Substitutions in a minibinder against CspA

The target is the bacterial cold shock-like protein CspA.

Target sequence: MVTIDQEKKRCYGQVKWFSDGKGFGFITPDEGHEDLFVHFSEIASQDNGFRTLKEGSRVSFEIGESPKGKQALKIEIEETA

Starting binder sequence: MKKPLKFSDAQIDRAEAILEEQFGNAFDIFLAANGLTRGSKRTARTNRVIRDFIEGMAEMSPEFYEQAQAIANE

Backbone model:
């Protein structure tokens, strides 16, 4: 079963915290899940070339599940706070 | 005046154990994104990666900051 191809569901949430200098943070999803880990490499490339999030911004993402836990994948900024 | 978080190699080992207990999911993912696993060889790069995560978690969680501060003060 190819989960990425079959479960390409977008979820929404808000950026809880993100550090530009350390390259990681957390997103609080709108429904049902604990906060999700974000690595900067999963943030969609922005026009300025940086991959950052502002606290409080609304984002869309896919939930990546693994034995290590859940993280936000393919993150796109929907509205900047 | 608060002292900056600074860790010896032994203190990093203790902080890593606490991270595994409280933030193991996020810690494992962050390590993997940096090409590392738990128990990777101790190098300046490995210690820097772990320290970056510790400092970020301390910024996000005041409770973790207190724990990390206690380790740093040993």

Every structure and binding outcome here is a prediction from a modelled interface, not a measurement.

Mutant 1. Q: N25Q lengthens Asn25 in the binder's first helix, which rests against target Lys68 and Gly69. Which is predicted to bind more strongly, the mutant or the starting design?

A: Neither; they look equivalent, and the starting design remains the running best. Gln25 only grazes those residues, and binder Ala26 loses contact with target Phe37. The longer amide seems to find nothing useful to reach.

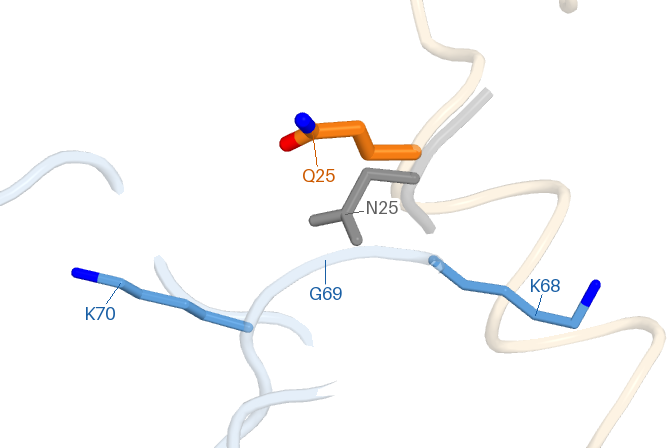
N25Q is shown with the old side chain in gray, the new one in orange, and target Lys68, Gly69 and Lys70 in blue. Dashes in these pictures mark polar contacts in a single prediction; a bond that most other predictions lack is treated as absent in the text.

Mutant 2. Q: Binder Met57, in the second helix, lies against target Phe24 and Phe26. Is it true that M57I would leave binding unaffected?

A: No, predicted binding rises, and M57I is carried forward. Ile57 meets the same rings. Its branched side chain is less flexible than methionine, so it may fill this hydrophobic spot while giving up less freedom of movement.

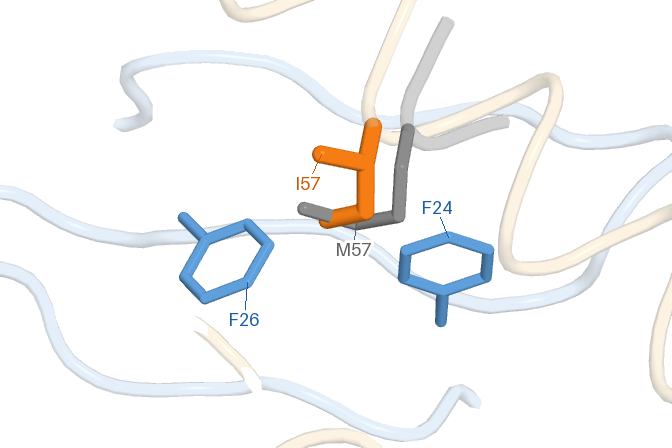
M57I is shown beside target Phe24 and Phe26.

Mutant 3. Q: Binder Met60, in the second helix, touches target Lys16, Trp17 and Phe26. How does M60H stack up against the running best?

A: Roughly level in predicted binding, so it is not kept. His60 retains only Trp17, and binder Glu59 loses its contacts with target Trp17 and Lys22. Gains nearby may compensate: binder Glu55 forms a salt bridge with Lys22, and binder Ile57 reaches Trp17.

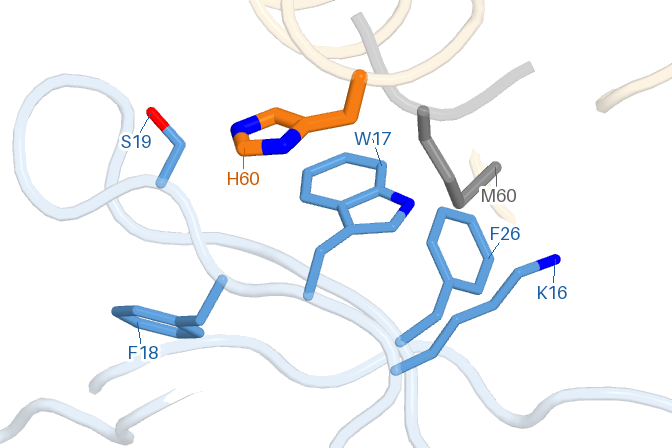
M60H is shown with target residues including Lys16, Trp17 and Phe26.

Mutant 4. Q: N25P replaces binder Asn25, beside target Lys68 and Gly69, while F53Y alters the second helix's Phe53, which touches target Phe24. Which binds more strongly, this mutant or the running best?

A: The running best, by a wide predicted margin. The mutant cannot be placed reliably on the target, so its contacts are unknown. Proline may disturb the first helix, or the tyrosine hydroxyl may suit a nonpolar contact poorly, but their effects cannot be separated.

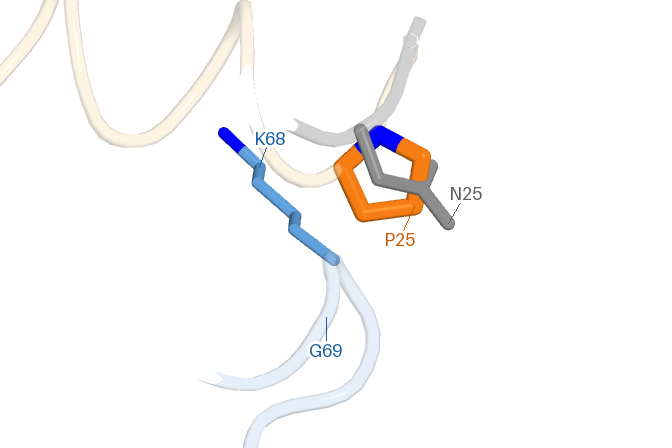
N25P is shown near target Lys68 and Gly69.

Mutant 5. Q: Binder Ala26, in the first helix, sits against target Phe26 and Phe37, while Gly56, in the second, skims target Trp17, Lys22 and Phe24. Would A26F with G56F leave binding unaffected?

A: No, predicted binding drops sharply, and the pair is discarded. No dependable bound structure emerges. These small residues may let the helices approach the target closely, leaving no room for a ring at one or both sites.

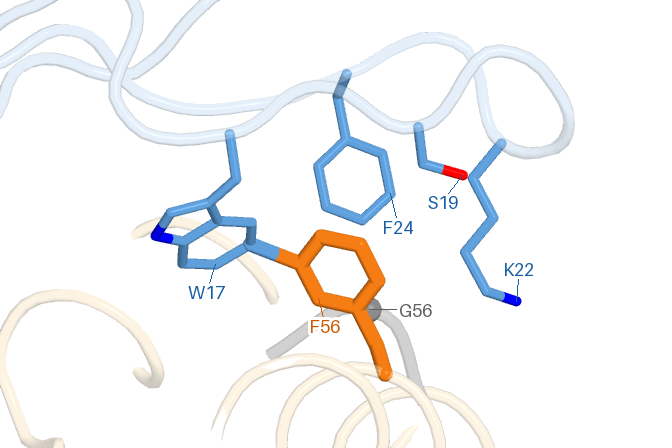
G56F is shown with target Trp17, Ser19, Lys22 and Phe24.

Mutant 6. Q: Binder Glu59, in the second helix, leans on target Trp17 and forms a salt bridge with target Lys22. How does E59W compare with the running best?

A: It falls behind in predicted binding, so Glu59 stays. Trp59 still touches Trp17 but cannot form the salt bridge. Contact between the aromatic side chains apparently does not repay the lost charge pairing.

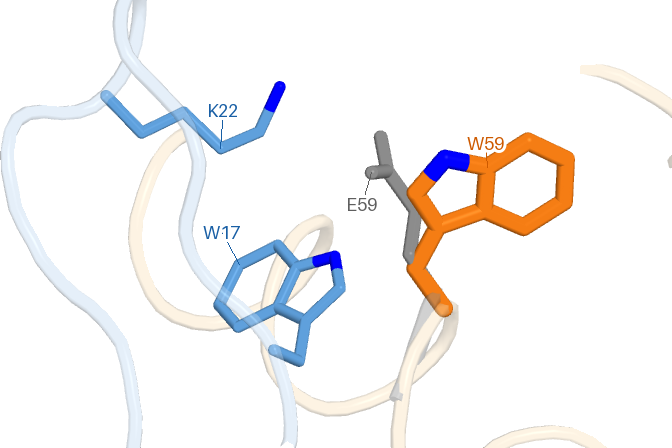
E59W is shown beside target Trp17 and Lys22.

Mutant 7. Q: D52M removes the charge of binder Asp52, which rests against target Lys22 from the second helix. Ranked against the running best, is this mutant stronger or weaker?

A: Neither; predicted binding is about equal, and Asp52 stays. Met52 also lies against Lys22, which suggests that this contact does not depend on a negative charge.

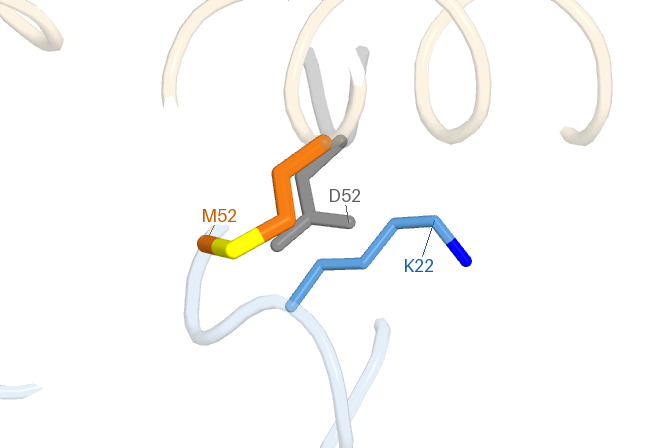
D52M is shown next to target Lys22.

Mutant 8. Q: M60E puts an acid in place of binder Met60, which contacts target Lys16, Trp17 and Phe26. Is it true that binding would be unaffected?

A: No, it is predicted to drop, so Met60 stays. Glu60 keeps only Trp17 and lies near binder Glu55. Binder Asp52 and Glu55 gain salt bridges to target Lys22 and binder Ile57 reaches Trp17, while binder Glu59 loses both partners. Histidine at position 60 sheds the same contacts without a clear penalty, so the likelier cause is the negative charge beside another acid and an aromatic surface.

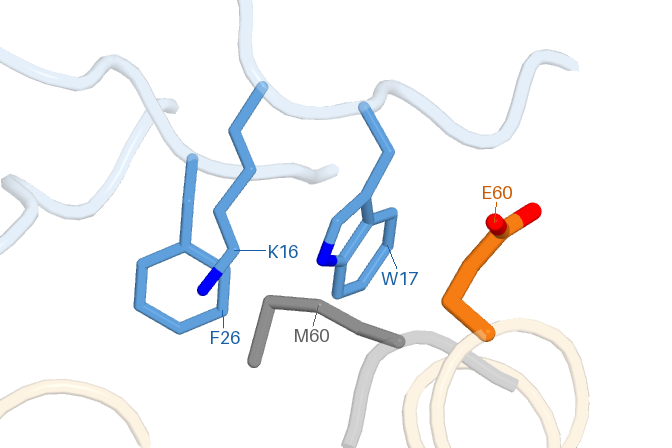
M60E is shown with target Lys16, Trp17 and Phe26.

Mutant 9. Q: In the binder's second helix, Glu55 brushes target Lys22, and Gly56 lightly touches target Trp17, Lys22 and Phe24. How does E55D with G56M stack up against the running best?

A: Far behind it in predicted binding, and neither substitution is kept. The model finds no trustworthy docking arrangement. Methionine may crowd a gap that glycine leaves open, although the shorter acid at position 55 could also contribute.

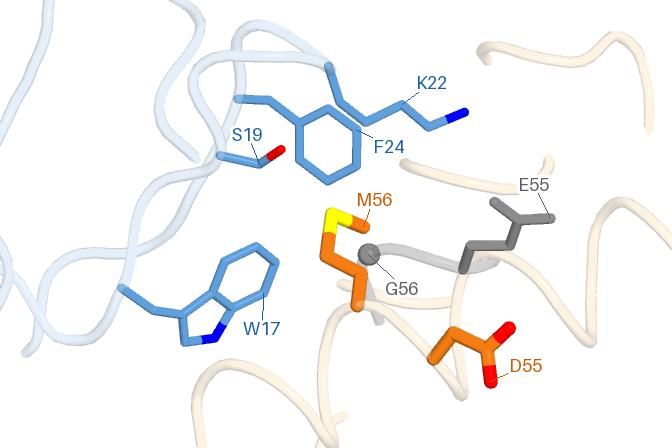
G56M and E55D are shown with target Trp17, Ser19, Lys22 and Phe24.

Mutant 10. Q: D52Q swaps binder Asp52, which lies against target Lys22, for a longer, neutral amide. Which binds more strongly, the mutant or the running best?

A: They look equivalent in the prediction, so the running best stands. Gln52 keeps the contact and adds a hydrogen bond to the backbone of Lys22. That bond may do little more than replace one with water.

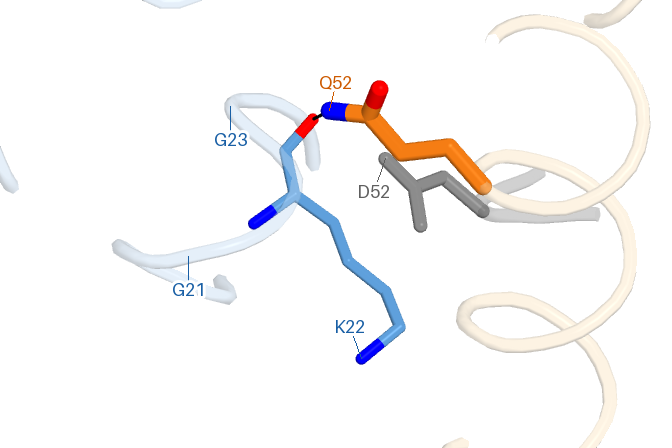
D52Q is shown near target Gly21, Lys22 and Gly23.

Mutant 11. Q: In the binder's first helix, Glu16 has no consistent target contact, while Ile29 touches target Phe37, Gly69 and Gln71. Would E16A with I29L leave binding unchanged?

A: No, predicted binding rises, and both are carried forward. Ala16 stays out of contact, while Leu29 meets target Phe37, Lys68 and Gln71. Binder Phe23 now reaches target Phe26, and binder Glu55 forms a salt bridge with target Lys22; binder Asn25 and Ala26 lose target Gly69 and Phe37, respectively. Leucine may fit this surface better, and both new residues favor helices, but neither can be credited alone.

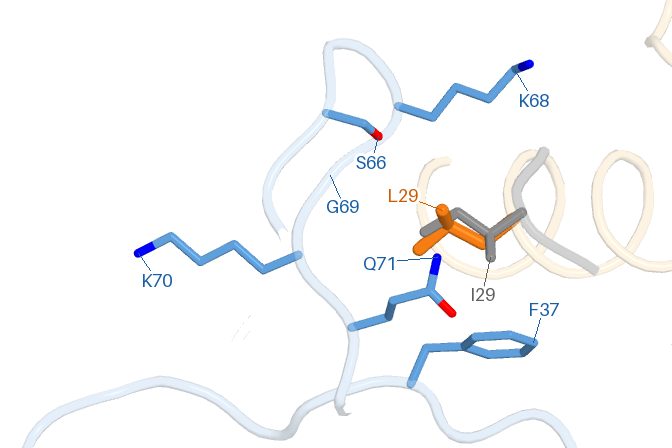
I29L is shown among target residues including Phe37, Lys68, Gly69 and Gln71.

Mutant 12. Q: Binder Phe23, in the first helix, rests on target Phe26. How does F23W fare against the running best?

A: Roughly level in modelled binding, so it is not adopted. Trp23 meets the same ring, and its larger surface finds no new partner, which may be why the extra size brings no gain.

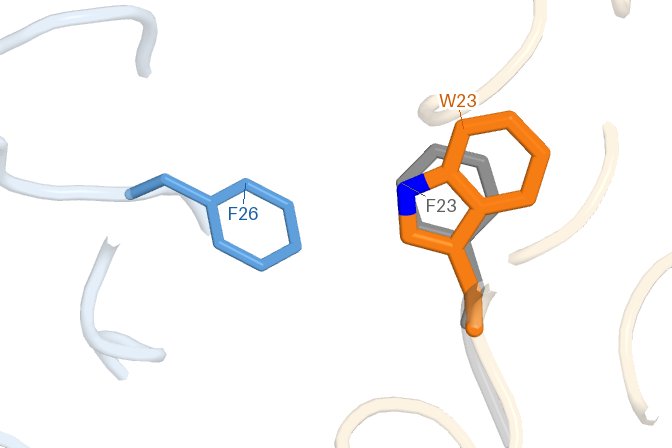
F23W is shown beside target Phe26.

Mutant 13. Q: A26V enlarges binder Ala26, which touches target Phe26, and G56Q enlarges binder Gly56, which grazes target Trp17, Lys22 and Phe24. Which ranks higher on binding, this mutant or the running best?

A: The running best is predicted to bind far more strongly and is retained. The mutant's placement is too uncertain to read contacts from. Every mutant that enlarges Gly56 has fared badly, suggesting crowding, but each carries another substitution. Here valine's branching could also strain the fit or the helix.

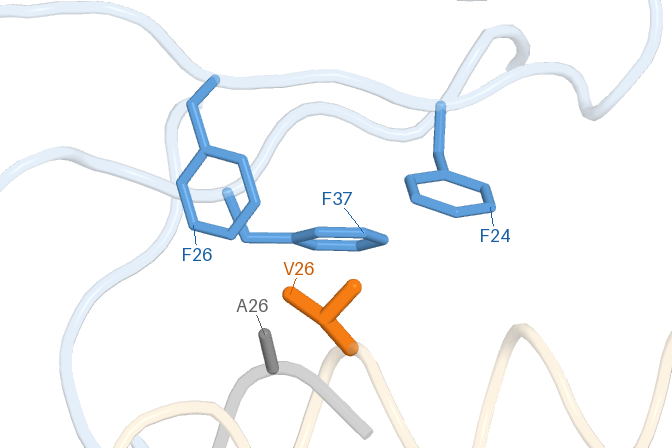
A26V is shown with target Phe24, Phe26 and Phe37.

Mutant 14. Q: Binder Phe23 contacts target Phe26, and binder Asn25 contacts target Lys68. Is it true that F23Y with N25S would leave binding unaffected?

A: No, binding is expected to rise, and both join the running best. Tyr23 keeps the aromatic contact, while Ser25 makes a hydrogen bond to the backbone of Lys68. A short side chain can form such a bond with little loss of flexibility, a plausible source of the gain, though tyrosine may contribute too.

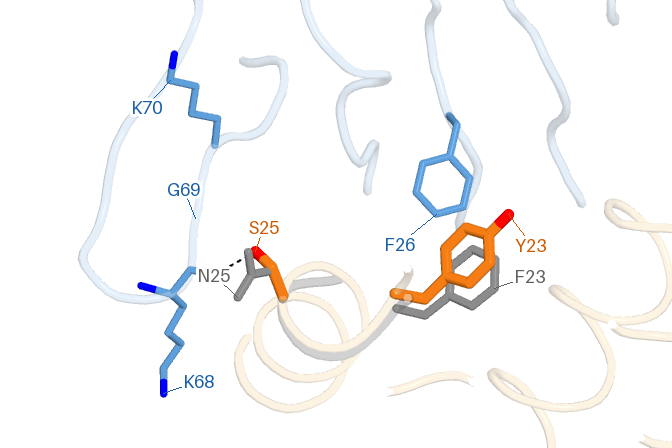
N25S and F23Y are shown with target Phe26, Lys68, Gly69 and Lys70.

Mutant 15. Q: Binder Gln69, in the third helix, makes no lasting contact with the target. How does Q69E stack up against the running best?

A: Ahead of it in predicted binding, so Q69E is carried forward. Glu69 has no regular partner on the target either, so the contacts do not explain the gain.

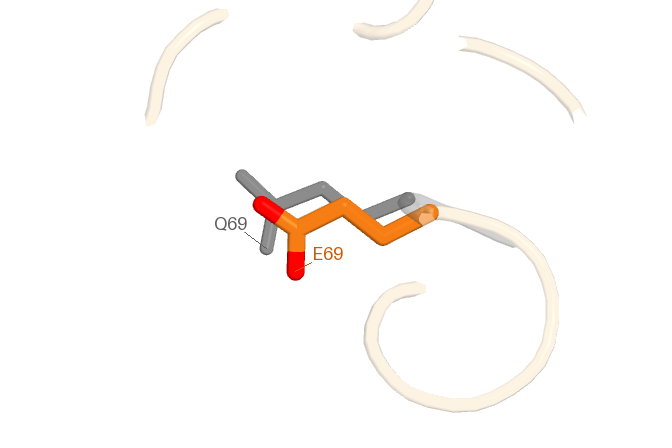
Q69E is shown with no target residue close enough to be drawn.

Mutant 16. Q: In the binder's first helix, Leu29 touches target Phe37, Lys68, Gly69 and Gln71, and Phe30 touches target Phe24, Phe37 and His39. Which binds more strongly, L29F with F30I or the running best?

A: The running best, by a large computed margin, so both are dropped. Phe29 loses Lys68 and Gly69, Ile30 loses His39, and binder Ile57 comes away from target Phe24. The pair is still hydrophobic, so the likely problem is shape, with the ring moved to the neighboring position.

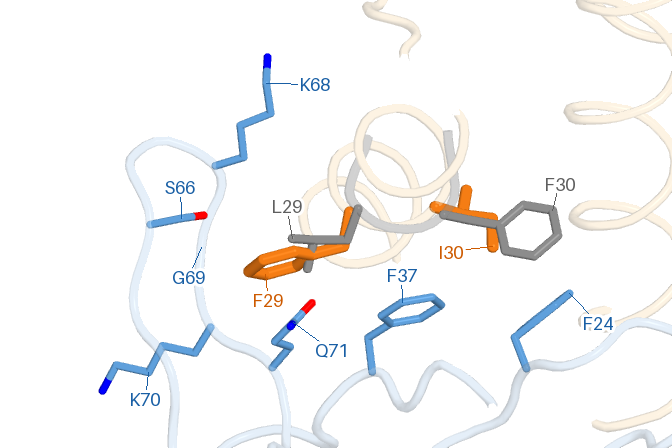
L29F and F30I are shown among target residues including Phe24, Phe37, Lys68 and Gln71.

Mutant 17. Q: Binder Phe30 lies against target Phe24, Phe37 and His39, and binder Ile57 against target Phe24 and Phe26. Would F30V with I57L leave binding unaffected?

A: No, predicted binding falls steeply, and neither is kept. The model cannot settle on a bound arrangement. Valine is probably too small to cover the rings that Phe30 spans, although the altered branching at position 57 may also matter.

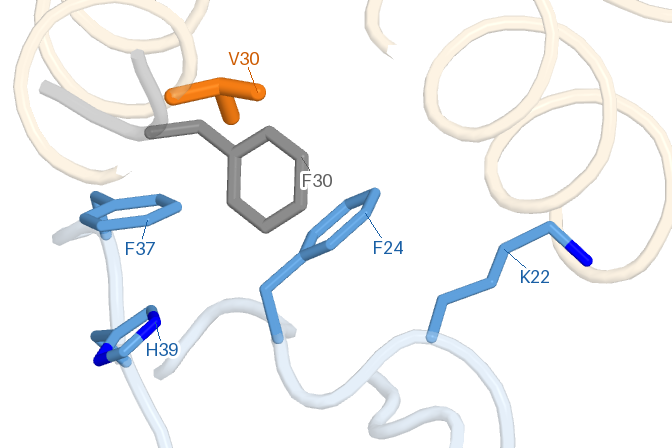
F30V is shown with target Lys22, Phe24, Phe37 and His39.

The best design overall is mutant 15, which carries E16A, F23Y, N25S, I29L, M57I and Q69E. It is predicted to bind far better than the starting design, and its interface is modelled with confidence.

Final binder sequence: MKKPLKFSDAQIDRAAAILEEQYGSAFDLFLAANGLTRGSKRTARTNRVIRDFIEGIAEMSPEFYEQAEAIANE

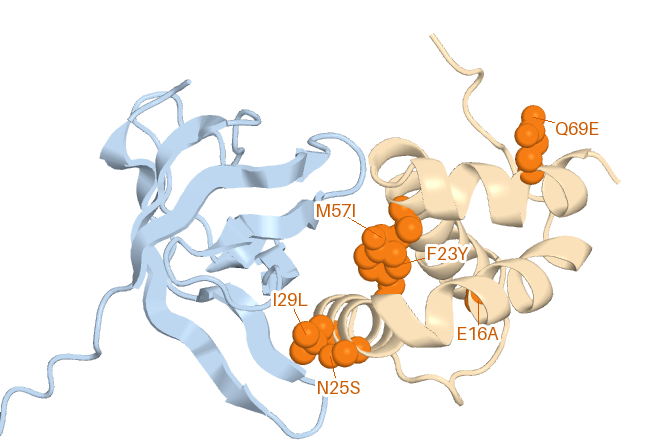
The final complex is shown with the target in pale blue, the binder in pale orange, and the side chains that differ from the start as orange spheres.

The predictions favor a binder that closely covers the aromatic face of the target's strands, formed by Trp17, Phe24, Phe26, Phe37 and His39. On the binder, that means aromatic rings at positions 23, 30 and 53, aliphatic side chains such as Leu29 and Ile57, and small alanines at 26 and 33. Position 60 accepts methionine or histidine against target Trp17.

At the target's loops, the predictions favor well-placed polar groups: binder Glu59 pairs with target Lys22, and binder Ser25 bonds to the backbone of target Lys68, a residue that binder Asp28 and Ala32 also touch. Binder position 52 tolerates aspartate, methionine or glutamine, and binder Glu69 is favored without any steady contact.

The predictions argue against an acid at binder position 60 and against trading the Glu59 salt bridge for a tryptophan. They also disfavor mutants that enlarge binder Ala26 or Gly56, remove the Phe30 ring, or combine Pro25 with Tyr53, though these warnings all come from paired substitutions.